Biochemist: The target is a CarD-like/TRCF RNAP-interacting domain-containing protein: MYQAGEFIVYGTNSVCRVESIGKPPFETEEDKLYYTLVPVTGTETIYIPTDSPVFTRPVISREKAEELINSIPDIEEDHFVCHSVRMANEHYQAALQSHDCEELVQLIKTVYAKSRRHGRRVSQVDQRYRKRAEELLNSELSVALGIPLKEVPAYINQRIGKLEKKTAKKTAE

The starting nanobody, numbered sequentially along its chain, is: QLQLVESGGGLVQAGGSMRLSCAASRNIGDYDVGWHRQAPGKQRELVAKIYKGVTDYADSVKGRFTISRDNTKNTVYLQMNSLKVEDTAVYYCAAYNPPIGAYYWGQGTQVTVSS

In silico complex, binder last:
Amino acid sequence: MYQAGEFIVYGTNSVCRVESIGKPPFETEEDKLYYTLVPVTGTETIYIPTDSPVFTRPVISREKAEELINSIPDIEEDHFVCHSVRMANEHYQAALQSHDCEELVQLIKTVYAKSRRHGRRVSQVDQRYRKRAEELLNSELSVALGIPLKEVPAYINQRIGKLEKKTAKKTAE
Amino acid sequence: QLQLVESGGGLVQAGGSMRLSCAASRNIGDYDVGWHRQAPGKQRELVAKIYKGVTDYADSVKGRFTISRDNTKNTVYLQMNSLKVEDTAVYYCAAYNPPIGAYYWGQGTQVTVSS
């Protein structure tokens, strides 16, 4: 399905480049064809069978990445309220397992909104899932936009800032 | 995501000892974890593996190498004793997740045994 050189989302773990398709350079438990995946972050190499049941999809296009970023102000925070660590985990895990960039944005905005209302008191669970959502989103946007990973947050903030200026000017008219 | 980082390699005299470490970014207690090595121009070969306390070794290293695991540190070790020039290779840590069928490989660490 995928070709060498493509970038894909692999599970909830990472954004990877497909390095090759074939027999790996080591003895495997199963005699199958494997994708060799190289994460855009980290140092490991991953080999998965081409018929793996683990979720994969192509990284979104540059056009779709720009549309997502422009839509960020319109994505509503989740008003989920919970006092159980178990329920919080289930809620956030569902967002990660959607494999949808909009769901990741919603998660990030929800935790940010919570921190603004409670000062700086967010749970360790909130922080862990926000960090993971940011890592996944920024990795995918880095690939889609063709910019360094560390520059993605600034790019997003600059684009949102321009949209807010545009909205403010239109309203004053 | 699972990252594996090998360390502890370097230059050592024949007859000497060295310990390699494979640090994982998260819990790998349910993974089949092993050390492999690849000498120049040769195929990558299994050296030792550990799965839920069960260890297995290549015949060429049995009695000289010991694999162990510290799940509190998410780290797997390879203690290499009585080293021979033939042990010179790049040593790789690999973790296999049986339910998924995925292999995760580190970048490797060079071990050079001089005579």
């Amino acid at each position: 399905m995928y070709q060498a050189g493509e970038f894909i989302v692999y599970g909830t773990n990472s954004v990877c480049r497909v390095e090759s398709i074939g027999k790996p350079p080591f003895e495997t438990e199963e005699d199958k064809l494997y994708y060799t995946l190289v994460p855009v972050t980290g140092t490991e190499t991953i080999y998965i069978p081409t018929d793996s049941p683990v979720f994969t999809r192509p990284v979104i296009s540059r056009e779709k990445a720009e549309e997502l970023i422009n839509s960020i102000p319109d994505i509503e925070e989740d008003h989920f309220v919970c006092h159980s660590v178990r329920m919080a985990n289930e809620h956030y895990q569902a967002a990660l397992q959607s494999h949808d960039c909009e769901e990741l944005v919603q998660l990030i905005k929800t935790v940010y909104a919570k921190s603004r209302r409670h000062g700086r008191r967010v749970s360790q669970v909130d922080q862990r899932y926000r960090k993971r959502a940011e890592e996944l989103l920024n990795s995918e946007l880095s690939v889609a936009l063709g910019i360094p990973l560390k520059e993605v947050p600034a790019y997003i903030n600059q684009r949102i800032g321009k949209l807010e200026k545009k909205t403010a000017k239109k309203t004053a008219e | 995501q699972l990252q594996l980082v090998e360390s502890g390699g370097g230059l050592v005299q024949a007859g000497g000892s060295m310990r390699l470490s494979c640090a994982a970014s998260r819990n790998i207690g349910d993974y089949d974890v092993g050390w492999h090595r690849q000498a120049p121009g040769k195929q990558r070969e299994l050296v030792a593996k550990i799965y839920k306390g069960v260890t297995d070794y290549a015949d060429s290293v049995k009695g000289r190498f010991t694999i162990s695991r510290d799940n509190t540190k998410n780290t797997v070790y390879l203690q290499m004793n009585s080293l021979k020039v033939e042990d010179t290779a790049v040593y790789y840590c690999a973790a296999y997740n049986p339910p998924i069928g995925a292999y995760y490989w580190g970048q490797g660490t060079q071990v050079t045994v001089s005579s």

All structures and outcomes here are computed predictions, not measurements.

What's the binding verdict on Y96K/I100V/Y104F, in the binder's CDR3 loop?

Structural biologist: Unfavorable: weaker predicted binding. K96 replaces packing against target E29 with a salt bridge, and V100 touches target P53 as well as V54. F104 still rests on target I46 but lacks the hydroxyl that hydrogen-bonds to target Y10. Hydrogen bonds from binder Q1 to target S14 and from binder Y103 to the target's E29 backbone also disappear, so the losses may outweigh the gains.

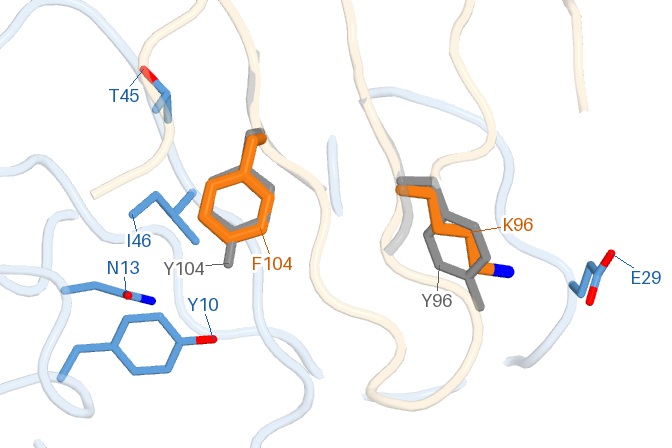
Y104F and Y96K near target Y10, E29 and I46, with old side chains gray, new ones orange and target residues blue. These views use one predicted model apiece and draw its polar contacts as dashes; the text counts only contacts that most of the models share.

Biochemist: Would you call Y96S/Y104L a stronger or weaker binder?

Structural biologist: Much weaker, by prediction, with no reliable placement on the target. Serine and leucine may be poor substitutes for the rings that lie against target E29 and I46, and leucine's side chain cannot hydrogen-bond to target Y10.

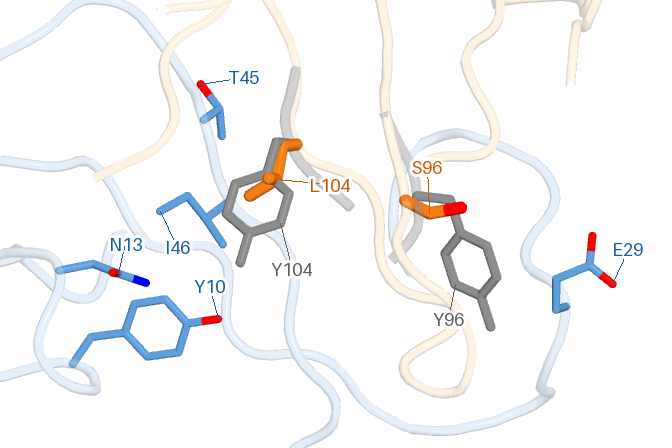
Y104L and Y96S overlaid on the baseline pose, near target Y10, E29 and I46.

Biochemist: True or false: I100E/A102P/Y103H, also in CDR3, would outperform the baseline.

Structural biologist: False, it is predicted to underperform badly, and its pose is uncertain. In the baseline, binder I100 touches target V54, while binder Y103 nestles against target F26, T28, Y34 and Y47 and pairs with Y47's backbone. A charge beside valine, a proline beside that pairing and a smaller, more polar ring could each hurt.

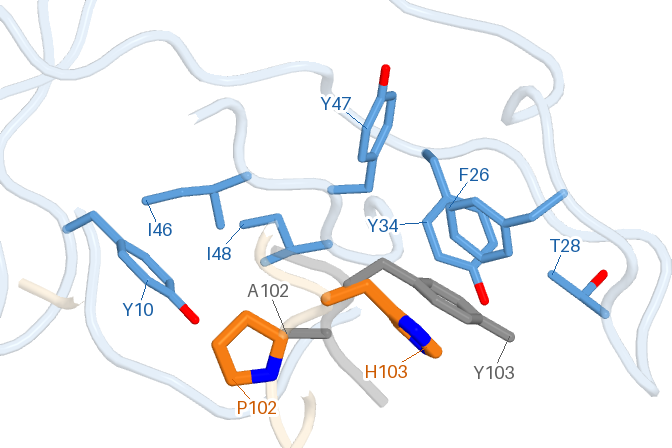
Y103H and A102P with target F26, Y34, Y47 and I48.

Biochemist: Could I100V/Y103W boost affinity?

Structural biologist: Yes, the prediction is tighter binding, and this candidate becomes the baseline. V100 keeps target V54, adds P53 and makes a backbone hydrogen bond to target S52. W103 retains target F26 and Y47, including the backbone pairing, but gives up T28, Y34 and the bond to E29. A compact valine and a broad indole plausibly suit these two patches, though this candidate cannot separate their effects.

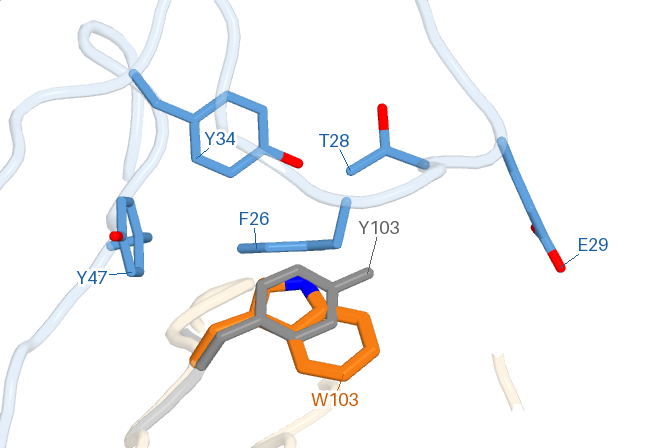
Y103W with target F26, T28, E29, Y34 and Y47.

Biochemist: What's the verdict on P99V, in CDR3?

Structural biologist: Strongly unfavorable: far weaker predicted binding, without a dependable pose. Binder P99 only grazes target P53, so direct contact doesn't explain it. Proline restricts the backbone and may hold the loop in shape.

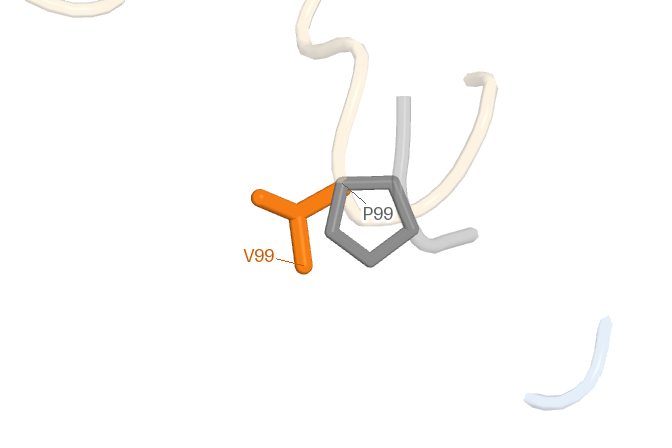
P99V, with no target residue near enough to be drawn.

Biochemist: If V100I/Y104F were made, would the binder be stronger or weaker?

Structural biologist: Weaker, as modelled. I100 holds on to target V54 but loses P53 and the bond to S52. F104 keeps target I46 but neither bonds to nor touches Y10. Either loss could contribute.

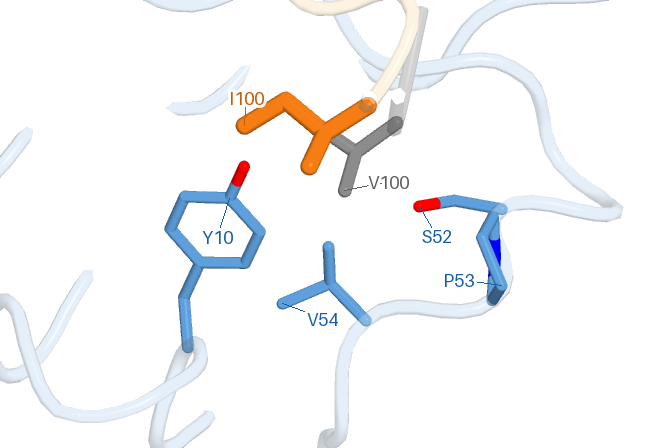
V100I with target Y10, S52, P53 and V54.

Biochemist: True or false: V100W/Y104I would beat the baseline.

Structural biologist: False, it is expected to fall far short, and no trustworthy complex emerges. Tryptophan may be too bulky where valine meets target P53 and V54, while isoleucine lacks the ring and hydroxyl that binder Y104 presents to target Y10 and I46.

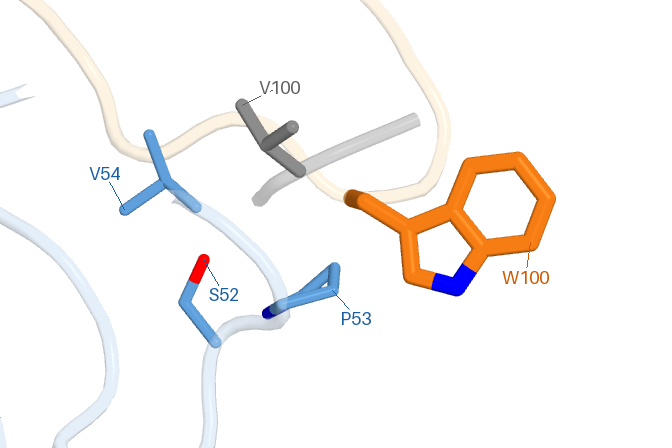
V100W superimposed on the baseline pose, beside target S52, P53 and V54.

Biochemist: Could V100L alone improve affinity?

Structural biologist: No, it reduces predicted binding. Leucine keeps target V54 but loses P53 and the S52 bond, and binder Y104 also loses its hold on target Y10. That suggests a longer side chain here shifts how the rest of the loop sits.

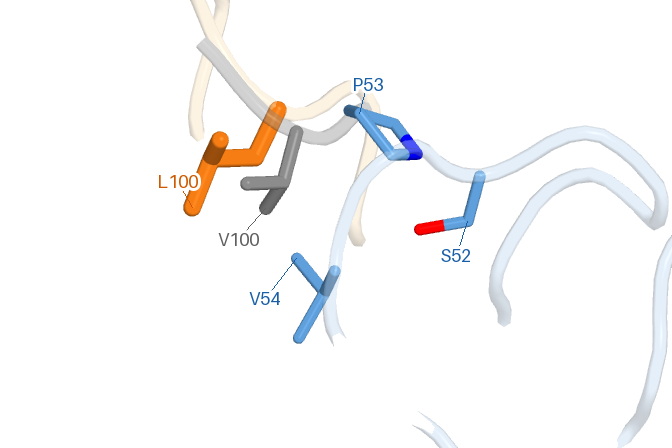
V100L beside target S52, P53 and V54.

Biochemist: What's the verdict on G101L/W103Y/Y104N, all in CDR3?

Structural biologist: Very unfavorable: much weaker computed binding, with the pose unresolved. Binder G101 skims target Y34, Y47, I48 and P49, where leucine might be crowded, and asparagine removes the ring against target Y10 and I46. Tyrosine at binder position 103 already docks in the starting design, making it the least likely cause.

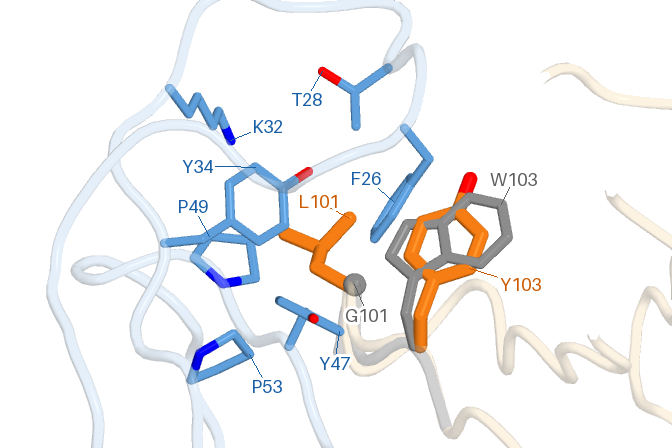
W103Y and G101L overlaid on the baseline pose, near target F26, Y34, Y47 and P49.

Biochemist: Would V100T/W103Y make a stronger or weaker binder?

Structural biologist: Neither; predicted binding is comparable, so the baseline stays. T100 keeps target V54 and the S52 bond but loses P53. Y103 trades packing against target Y47 for T28, Y34 and a bond to the E29 backbone. Binder Y96 again touches target E29, and binder D32 comes close to that like charge. Since this candidate differs from the start only at position 100, a small branched residue there seems useful even without W103.

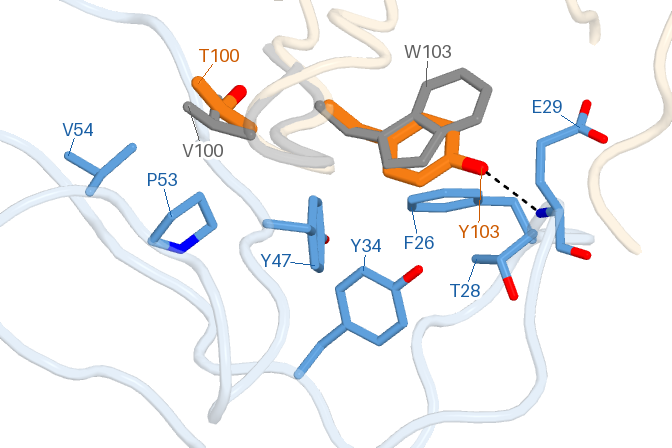
W103Y and V100T with target F26, E29, Y34, Y47 and V54.

Biochemist: True or false: D32S, in CDR1, would outperform the baseline.

Structural biologist: True, it is predicted to bind better, and it is carried forward. Neither aspartate nor serine makes a lasting target contact here, so contacts offer no explanation. Removing a negative charge might ease repulsion from the target's acidic loop around E29.

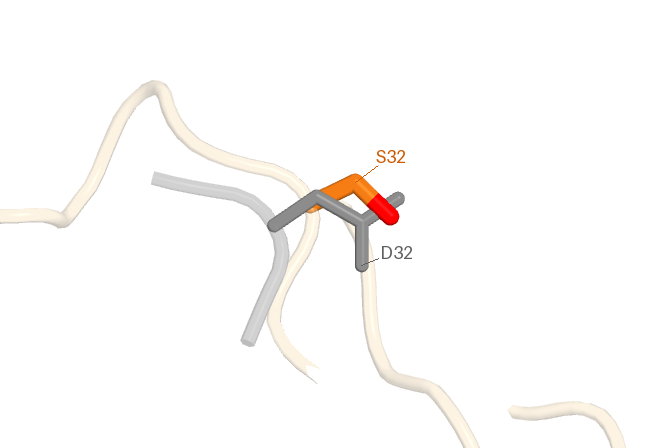
D32S, with no target residue close enough to show.

Biochemist: Could Y96K/G101A/Y104F boost affinity?

Structural biologist: Yes, modelled binding improves, making this the baseline. Where binder Y96 has no persistent contact, K96 forms salt bridges with target E29 and E30. A101 turns glycine's glancing contacts into packing against target E30 and P49. F104 keeps target I46 but loses Y10, and binder V100 loses its bond to target S52.

Y96K and Y104F also appear in the first candidate, so context seems to matter: here they accompany binder S32, A101 and W103. No single mutation can take the credit.

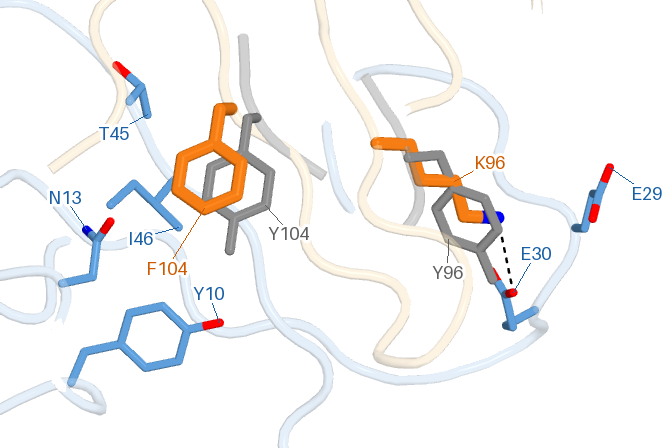
Y104F and Y96K with target Y10, E29, E30 and I46.

Biochemist: What's the binding verdict on W103I?

Structural biologist: Highly unfavorable: predicted binding drops sharply, and the binder has no convincing placement. Isoleucine is hydrophobic, but it probably cannot replace the flat face that tryptophan offers target F26 and Y47.

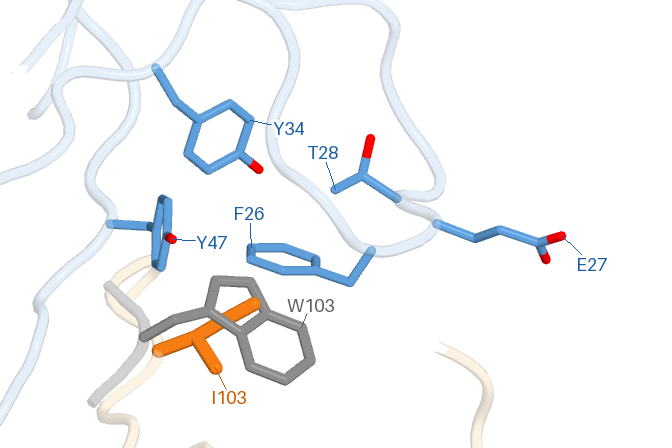
W103I with target F26, T28, Y34 and Y47.

Biochemist: And with W103A, stronger or weaker?

Structural biologist: Far weaker in the prediction, again without a settled pose. Alanine could in principle keep the backbone bond to target Y47, so the loss suggests that the ring's packing against target F26 and Y47 anchors this stretch.

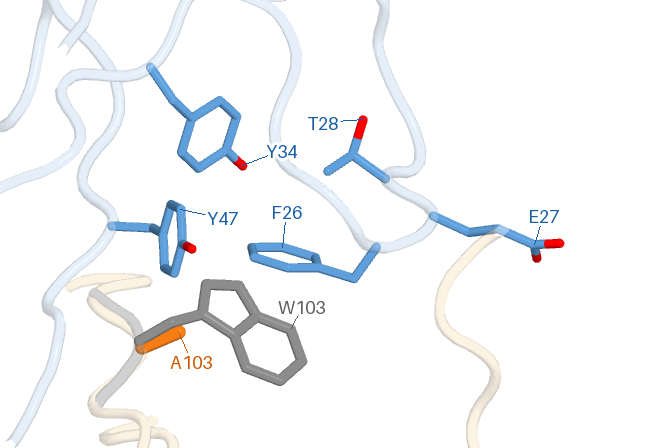
W103A with target F26, T28, Y34 and Y47.

Biochemist: True or false: R26G/F104W would outperform the baseline.

Structural biologist: False, the two are predicted to tie, and the baseline is kept. In CDR1, glycine gives up only arginine's faint contact with target N13. W104 keeps target I46 and reaches Y10, while binder A101 exchanges packing against target P49 for a backbone hydrogen bond to target Y34. Position 104 appears to tolerate a larger ring.

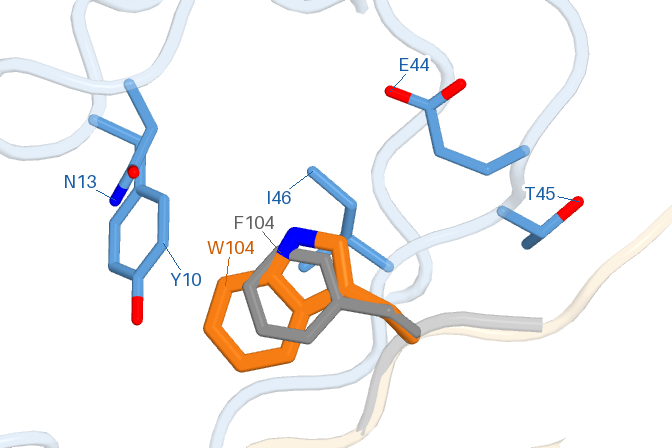
F104W with target Y10, N13, E44 and I46.

Biochemist: Could R26T/A101Y/F104I strengthen binding?

Structural biologist: No, expected binding falls steeply. T26 makes no steady contact where arginine brushes target N13. Y101 adds target K32 to E30 and P49, but I104 leaves target I46 for E44, and binder K96 loses its salt bridge to target E29. The added contact apparently fails to offset those losses.

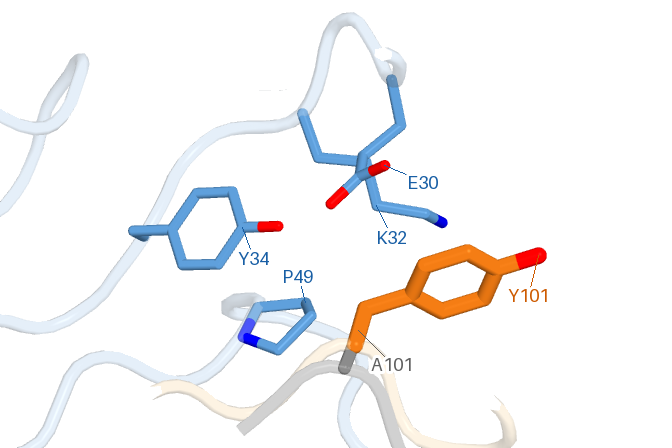
A101Y with target E30, K32, Y34 and P49.

Biochemist: What's the verdict on V100F/A102Y/F104W?

Structural biologist: Very unfavorable: much weaker predicted binding, with no credible docking. Phenylalanine replaces the compact valine at target P53 and V54, and tyrosine replaces an alanine that just brushes target Y10, Y47 and I48. Crowding there seems the likelier cause, since W104 is tolerated alongside R26G.

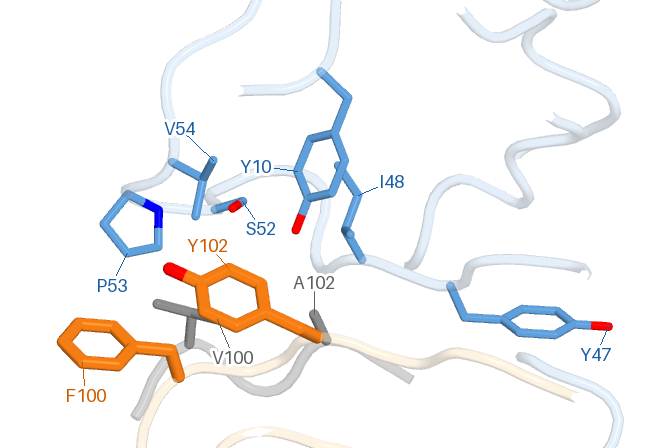
V100F and A102Y superimposed on the baseline pose, near target Y10, Y47, I48, P53 and V54.

Biochemist: Which design comes out best overall?

Structural biologist: The one carrying D32S/Y96K/I100V/G101A/Y103W/Y104F. It has a confidently modelled interface and is predicted to bind far better than the start: QLQLVESGGGLVQAGGSMRLSCAASRNIGDYSVGWHRQAPGKQRELVAKIYKGVTDYADSVKGRFTISRDNTKNTVYLQMNSLKVEDTAVYYCAAKNPPVAAWFWGQGTQVTVSS

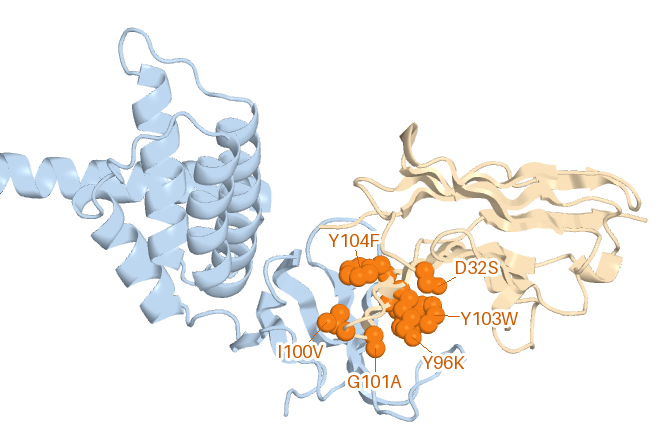
The whole final complex, with the target pale blue, the binder pale orange and side chains that differ from the start as orange spheres.

Biochemist: So what does this target want from a binder?

Structural biologist: The predictions favor backbone pairing along a target strand, reinforced by aromatic rings. Binder W103 and framework W105 hydrogen-bond to the backbones of target Y47 and T45, respectively, and both lie against target F26 and Y47. Binder position 103 appears to need tryptophan or tyrosine. Position 104 covers target I46 and accepts tyrosine, phenylalanine or tryptophan, depending on context.

Around that core, they favor a small branched residue at binder position 100, facing target P53 and V54, and proline at 99. Toward the target's acidic loop, they favor binder K96 and A101, which arrive together with F104, and they prefer serine to aspartate at binder position 32. The framework adds Q1 against target T41 and E44, R44 against target P25, and Q107 against target T43.

The clearest mutations to avoid are those seen alone: P99V, V100L, W103I and W103A. Bulky residues at binder positions 100 to 102 and nonaromatic ones at 104 also go with much weaker predicted binding, though that evidence comes from combined mutations.